Designing a nanobody against IscA

The target is the Fe-S cluster assembly iron-binding protein IscA from a Chloroflexota bacterium: MVQITERASTELRRLLTDHFARPQQGVRLRLNDAGDLAMTIDVPHAGDSIIRRDNLPVLIVDGRLAARLAQRVLDYPAESGTGGGFSLRWRTSEQPQQ

The starting binder is a nanobody (VHH): QVQLVESGGGLVRTGGSLRLSCAASGSTSSIDTAKWYRQAPGLQREWIATIRSNKFILYASSVEGRFTGSRENEETVYLYLNNLEPEDTAVYYCEVQLPGSEPLYWGQGTQVTVSS

Here is the predicted structure of the unmutated complex.
């Protein structure tokens, strides 16, 4: 299961509101062939992994992509002006003693 | 002072591709957010994409995987339309917000016609 930061969750919910998404709609995350993020407003399908807030979809990832992203975190870095945006980073769970 | 110019429309066959552009001209200002809409005759205007940066692009599900947005520079964004179908026939509009202020700017639109 991909993780999201609270600031990424906040921005995804703002996007849904700003685009008048219906309650059953969330942001579907995809990767293009170059590994760049692509997002759509969509409804969940069978086999999707879904992150919810307040019992509403926020992030939707198909099951195969969710498995590939299990060690990743979707973030929205604090300096996400016109040159910034969403990022995928690795989960920082390793011991630093090396 | 700020003029918004959409271009790149045209007549293509089913399966064809076009590149639409949206450029701010006149008084130079950075585009903060560009939204693409389309309107077919007799239908309501439909939002299809929002571009803030190449790391912040959101698509309507109706165009998922076929349309790709990009930001060329501070004054210009593109929308690549691939694998076009007759249902994509519409006038395509770009709505632009400049940094730190309203108003929103709209162009006159660019016609896309997809023949079978």
């Amino acid at each position: 299961m991909v993780q999201i930061t609270e600031r990424a969750s906040t921005e995804l919910r703002r996007l849904l509101t700003d685009h008048f998404a219906r309650p059953q709609q969330g942001v579907r995350l995809r990767l293009n062939d170059a590994g760049d993020l692509a997002m759509t407003i969509d409804v969940p399908h069978a086999g999707d992994s879904i992150i919810r807030r307040d019992n509403l979809p926020v992030l939707i990832v198909d099951g195969r992509l969710a498995a590939r992203l299990a060690q990743r975190v979707l973030d929205y870095p604090a300096e996400s002006g016109t040159g910034g945006g969403f990022s995928l980073r690795w989960r920082t769970s390793e011991q630093p003693q090396q | 002072q700020v003029q918004l110019v959409e271009s790149g429309g045209g007549l293509v066959r089913t399966g064809g591709s076009l590149r639409l552009s949206c450029a701010a001209s006149g008084s130079t200002s950075s585009i903060d957010t560009a939204k693409w809409y389309r309107q077919a005759p007799g239908l309501q205007r439909e939002w299809i994409a929002t571009i803030r940066s190449n790391k912040f692009i959101l698509y309507a599900s109706s165009v998922e995987g076929r349309f790709t947005g990009s930001r060329e520079n501070e004054e210009t964004v593109y929308l690549y339309l691939n694998n076009l179908e007759p249902e994509d026939t519409a006038v395509y509009y770009c709505e632009v917000q400049l940094p730190g202020s309203e108003p929103l700017y709209w162009g006159q639109g660019t016609q896309v016609t997809v023949s079978s």

The site spans a target helix (Glu11, Leu15, His19), a strand (Leu37 to Ile41) and a glycine-rich loop (Tyr76 to Phe86). The binder meets it mostly through CDR2, with framework Trp47 lying against target His19 and Ile41, and framework Glu64 forming a salt bridge with target Arg30.

Numbering is sequential along each chain, not an antibody scheme, and all swaps are in the binder. Nothing here is measured: the structures and every effect on binding come from a model.

Step 1. Introduced into the starting binder, T28N, S53N and I57L are a large predicted setback for binding. Binder Ser53 starts out hydrogen-bonded to the backbone of target Gly84, while Thr28 and Ile57 make little or no contact. The variant has no reliable pose; disturbing that bond is a possible cause.

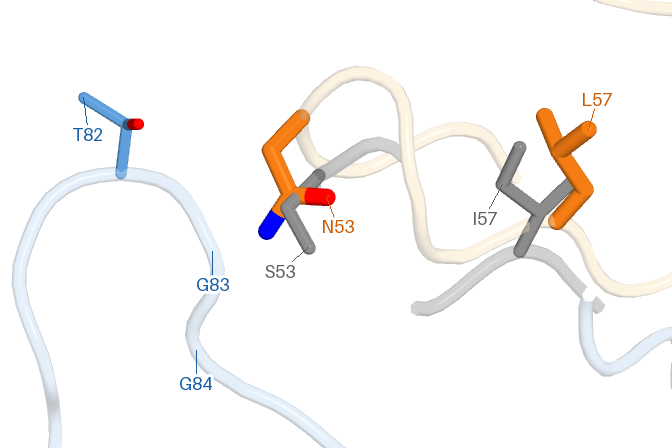
S53N and I57L with target Thr82, Gly83 and Gly84, with old side chains gray, new ones orange and target residues blue. In every panel, a dashed line is a polar contact in that particular model; the text counts only contacts that most of the models share.

Step 2. S53N with K55N likely disfavors complex formation strongly. Both original residues hold the target loop, binder Ser53 at Gly84 and binder Lys55 through a main-chain bond to Phe86. The model cannot place the variant, and the recurrence of S53N casts suspicion on that swap.

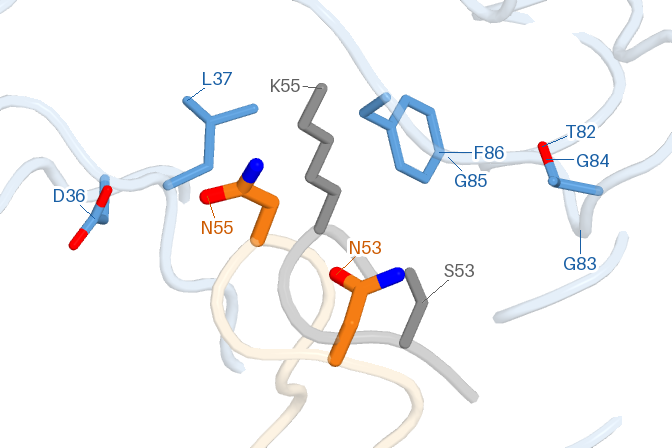
S53N and K55N with target Leu37 and Thr82 to Phe86.

Step 3. Binding after I57L and Y59Q is predicted to be weaker. Binder Leu57 gains a backbone bond to target Met39, and Gln59 keeps those to target Met39 and Ile41. The pose shifts, however: binder Ser61 bonds to target Ile41, while binder Ser53 loses Gly84 and binder Phe56 loses Glu11 and Tyr76. Strand pairing seems to grow at the loop's expense.

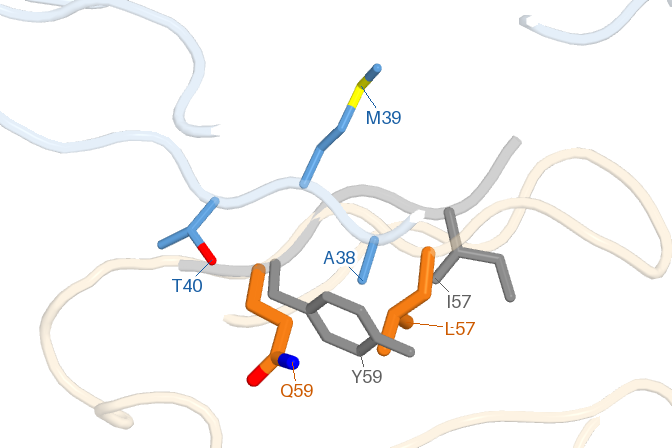
Y59Q and I57L with target Ala38, Met39 and Thr40.

Step 4. The variant with I31N and S53V shows a large predicted affinity loss. Binder Ile31 has no lasting contact to lose, whereas valine at 53 lacks the hydroxyl that bonds to target Gly84. That is a plausible cause, though no dependable pose confirms it.

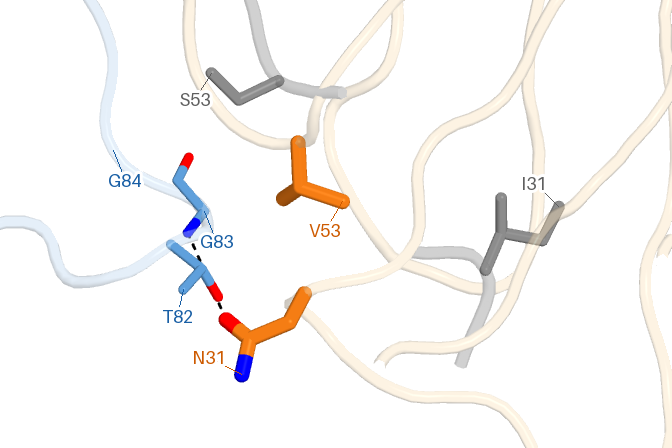
S53V and I31N with target Thr82 to Gly84.

Step 5. Here D32E, K55R and Y59K are examined. Modelled binding is essentially unaffected, and the start remains the running best. Binder Lys59 keeps the backbone bonds to target Met39 and Ile41, which evidently need no aromatic ring. Binder Glu32 stays out of contact, Arg55 only brushes target Phe86, and binder Phe56 loses target Glu11.

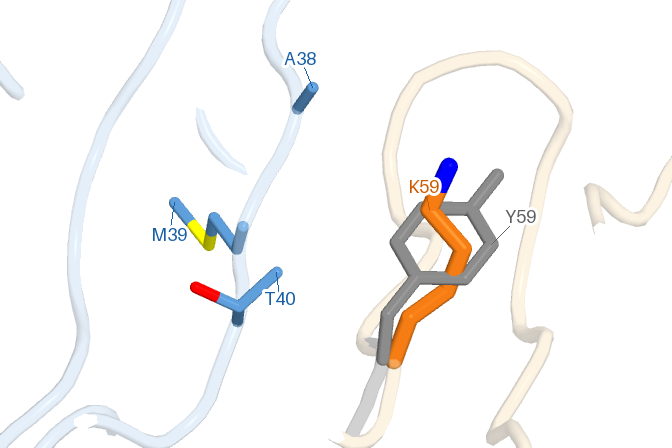
Y59K with target Ala38, Met39 and Thr40.

Step 6. Introduced into this binder, F56L and I57A are a predicted setback. Binder Phe56 rests against target Glu11, Leu15, Tyr76, Gly85 and Phe86; leucine reaches only Tyr76 and Phe86. Position 57 grazes target Met39 either way, so the likelier cost is losing a ring broad enough to bridge helix and loop.

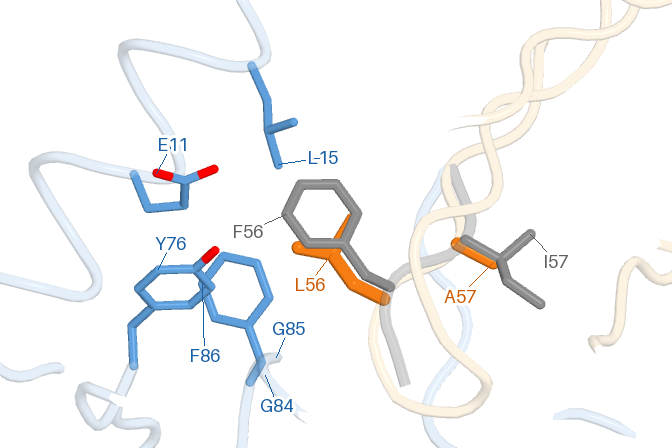
F56L and I57A with target Glu11, Leu15, Tyr76 and Phe86.

Step 7. L58A with Y59F likely disfavors complex formation severely. Binder Leu58 nestles among target Leu15, His19, Met39, Thr40 and Ile41, a largely hydrophobic patch that alanine would underfill. Phenylalanine at 59 could in principle keep the backbone bonds, but no convincing complex emerges.

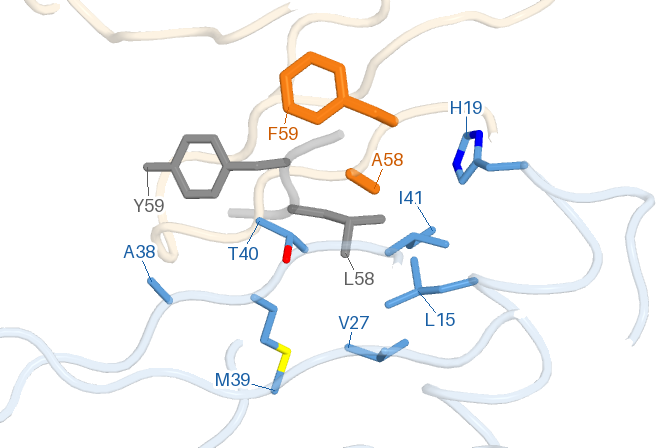
L58A and Y59F with target Leu15, His19 and Ala38 to Ile41.

Step 8. Binding after S53N and F56V is computed to be far weaker. The swaps replace the hydroxyl bonded to target Gly84 and the ring lying between target Leu15 and Phe86. The pose is uncertain, and either loss could be responsible.

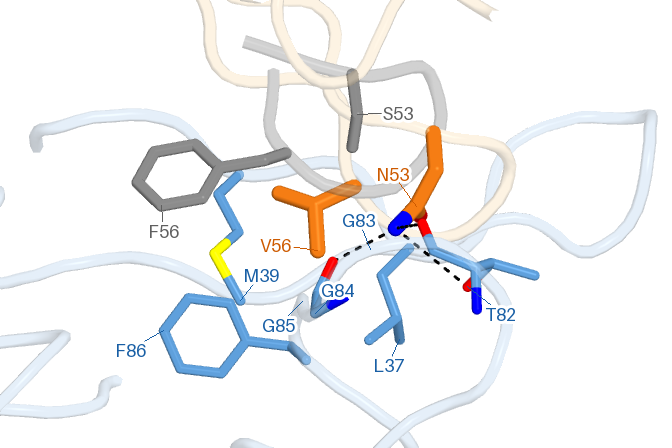
F56V and S53N with target Leu37, Met39 and Thr82 to Phe86.

Step 9. The variant with T50L, F56E and L58M shows a large predicted affinity loss. Leucine cannot reproduce binder Thr50's hydrogen bond to target His19, glutamate brings a charge near target Glu11 and Leu15, and methionine reshapes the side chain facing target Ile41. No trustworthy pose separates these possible costs.

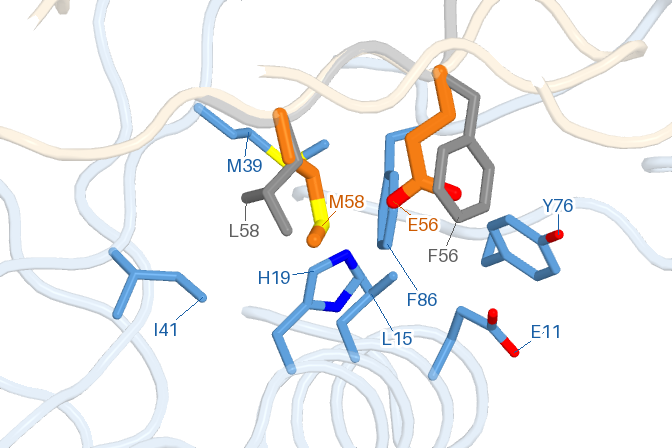
F56E and L58M laid onto the earlier design's pose, with target Glu11, Leu15, His19 and Phe86.

Step 10. Here S53G and L58I are examined. Predicted binding is greatly diminished, with no settled pose. Glycine removes the side chain that bonds to target Gly84. Isoleucine stays hydrophobic but branches closer to the backbone, and may fit less well between target His19 and Met39.

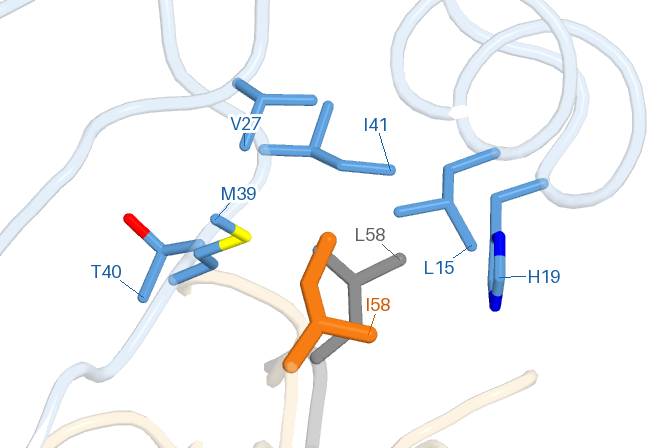
L58I with target Leu15, His19, Met39 and Ile41.

Step 11. Introduced together, L58T and Y59N are a major setback for modelled binding. Threonine offers a shorter, more polar side chain to target Leu15 and Ile41, right beside binder Tyr59's backbone pairing. Poorer packing is a reasonable guess, as the variant cannot be placed with confidence.

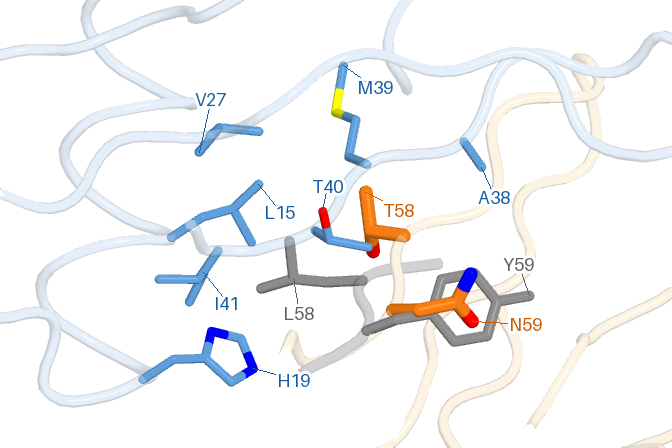
L58T and Y59N with target Leu15, His19 and Ala38 to Ile41.

Step 12. T50S with R52F likely disfavors complex formation strongly. Serine keeps a hydroxyl but drops a methyl that may help binder Thr50 sit against target His19. Phenylalanine removes the charge of binder Arg52, which skims target Glu11, Tyr76 and Thr82. No clear pose shows which matters.

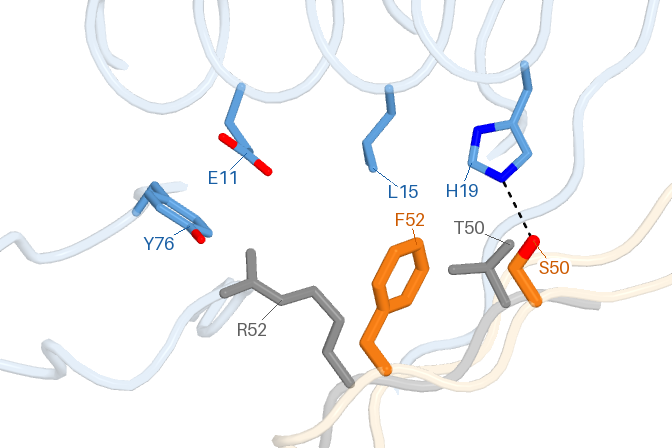
R52F and T50S with target Glu11, Leu15, His19 and Tyr76.

Step 13. Binding after T33R and R52K is predicted to be stronger, and both swaps enter the running best. CDR1 position 33 makes no persistent contact before or after, and binder Lys52 keeps only arginine's light touch on target Tyr76. The contacts do not explain the gain.

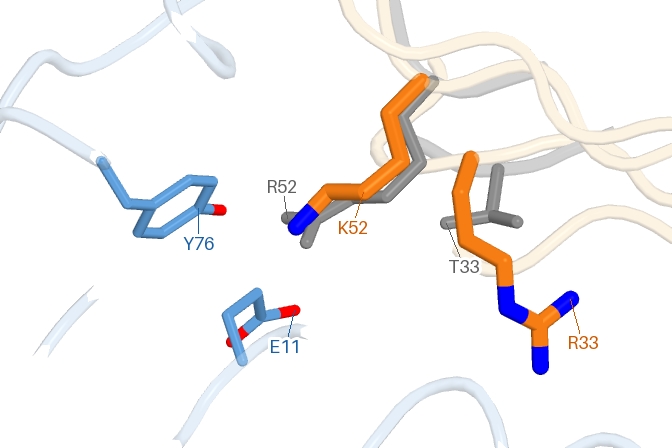
R52K and T33R with target Glu11 and Tyr76.

Step 14. The variant with F56M and L58N shows a large predicted affinity loss against the new running best. It gives up the ring facing target Tyr76 and Phe86 and offers a polar amide to target Leu15 and Ile41. Lost hydrophobic packing may be why no firm pose appears.

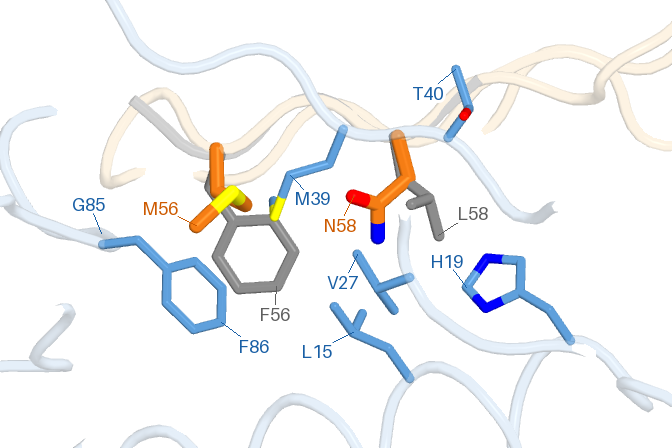
F56M and L58N laid onto the earlier design's pose, with target Leu15, His19, Met39 and Phe86.

Step 15. Here K55L, I57M and Y59D are examined. Expected binding is sharply diminished. Beforehand, binder Lys55 lies against target Gly85 and bonds to Phe86, while binder Ile57 and Tyr59 run along target Met39. Aspartate generally suits strands poorly and may upset that pairing, but the pose is unresolved.

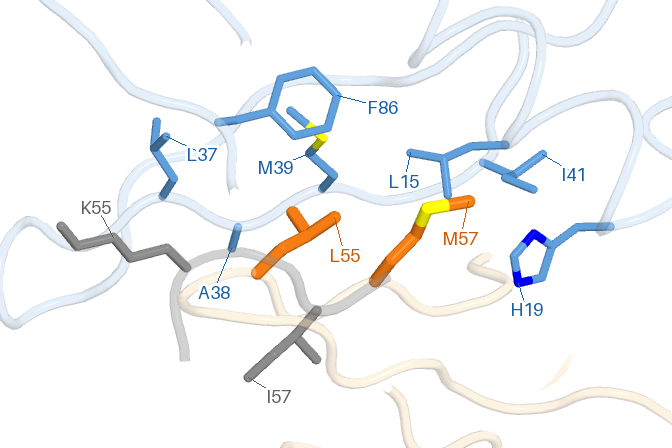
K55L and I57M with target Leu37, Ala38, Met39 and Phe86.

Step 16. Introduced into the running best, S53D and K55L are a large predicted setback. Unlike serine, charged aspartate cannot donate a hydrogen bond to the backbone of target Gly84, and leucine puts a branched nonpolar group beside target Gly85. Both may loosen the loop; no credible pose results.

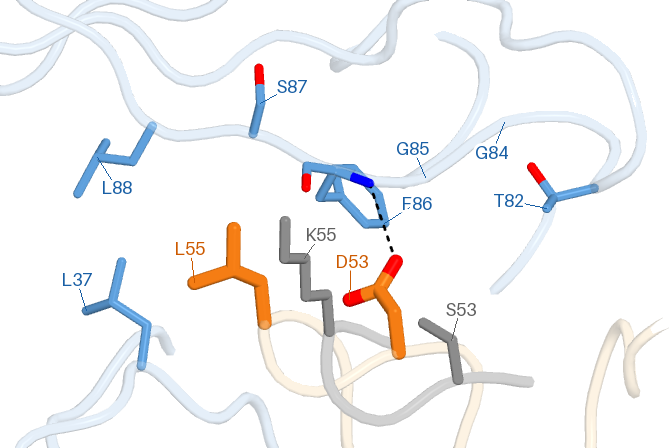
K55L and S53D with target Gly84, Gly85 and Phe86.

Step 17. T50M with S53A likely disfavors complex formation. Binder Met50 loses the hydrogen bond to target His19, only grazing it and Leu15, and binder Ala53 lets go of target Gly84. Binder Lys55 loses its bond to Phe86, and binder Phe56 leaves Glu11 and Tyr76. Binder Lys52 picks up those last two target residues, but nears the like charge of target Arg14.

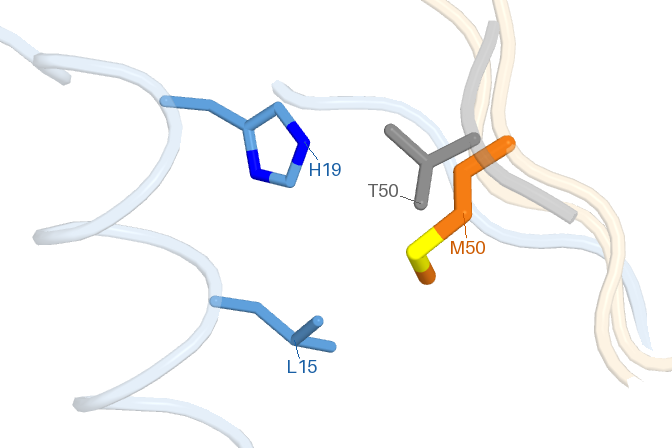
T50M with target Leu15 and His19.

Step 18. Binding after S29V and I57L is computed to be stronger, and both are carried forward. Position 29 stays out of contact, while binder Leu57 turns a light touch on target Met39 into a backbone bond. Binder Lys35 now bonds to the backbone of target Asp18, binder Tyr59 trades its Ile41 bond for contact with target Ala38, and binder Phe56 leaves target Gly85. The Met39 bond also appears in step 3, so it does not guarantee a gain.

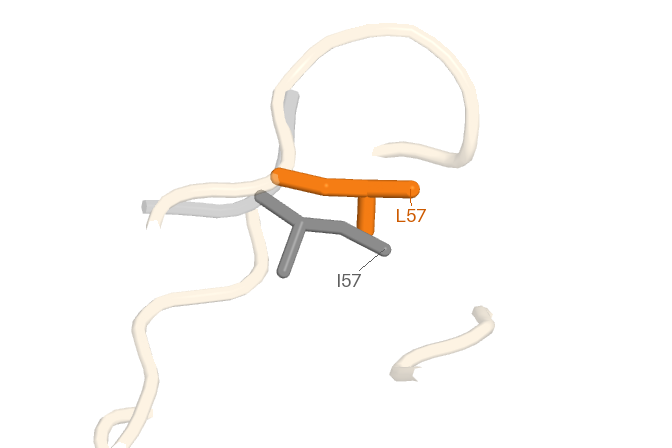
I57L, with no target residue close enough to be drawn.

Step 19. The variant with A34V, N54A and K55S shows a predicted affinity gain and becomes the running best. Binder Ser55 gives up contact with target Gly85 but keeps the main-chain bond to Phe86 and adds a side-chain bond to the same backbone. Binder Val34 makes no steady contact, and Ala54 brushes target Leu37 instead of Thr82. Elsewhere, binder Arg33 forms a salt bridge with target Glu11, and binder Ser53 and Phe56 settle against target Gly83 and Gly85, respectively. Smaller side chains may let the loop approach, though no swap is isolated.

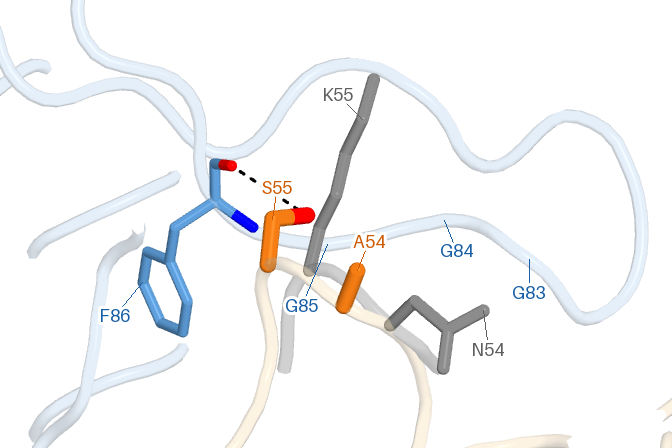
K55S and N54A with target Gly83 to Phe86.

The best design overall carries S29V, T33R, A34V, R52K, N54A, K55S and I57L. Its interface is modelled with confidence, and its predicted binding is far better than the start's: QVQLVESGGGLVRTGGSLRLSCAASGSTVSIDRVKWYRQAPGLQREWIATIKSASFLLYASSVEGRFTGSRENEETVYLYLNNLEPEDTAVYYCEVQLPGSEPLYWGQGTQVTVSS

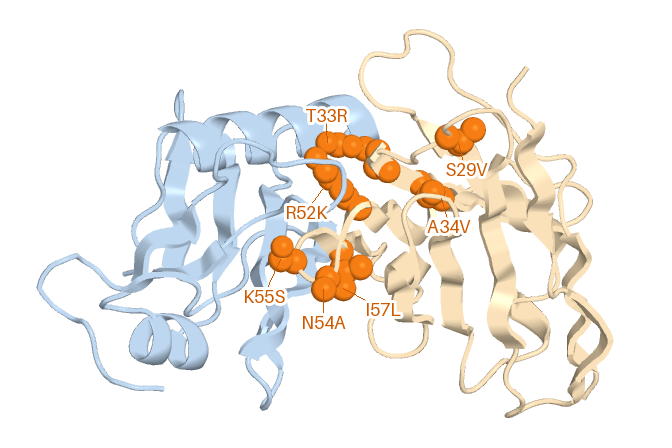
The whole final complex, with the target pale blue, the binder pale orange and side chains that differ from the start as orange spheres.

For this target, the predictions favor a CDR2 that pairs its backbone with target Met39 through positions 57 and 59, flanked by hydrophobic anchors: phenylalanine at 56 to bridge helix and loop, and leucine at 58 against target His19 and Met39 to Ile41. They favor small hydroxyl side chains for hydrogen bonds, with threonine at 50 for target His19 and serines at 53 and 55 for the backbone of the glycine-rich loop. Around this core, binder Arg33, Lys52 and Glu64 complement the charges of target Glu11, Glu79 and Arg30, respectively.

Every variant that alters binder Thr50, Ser53, Phe56 or Leu58 is predicted to bind less well, although each carries several swaps and individual blame is an inference. The predictions therefore favor keeping those four, avoiding smaller or polar anchors and even close substitutes such as Ser50 or Ile58, and varying the neighboring positions instead.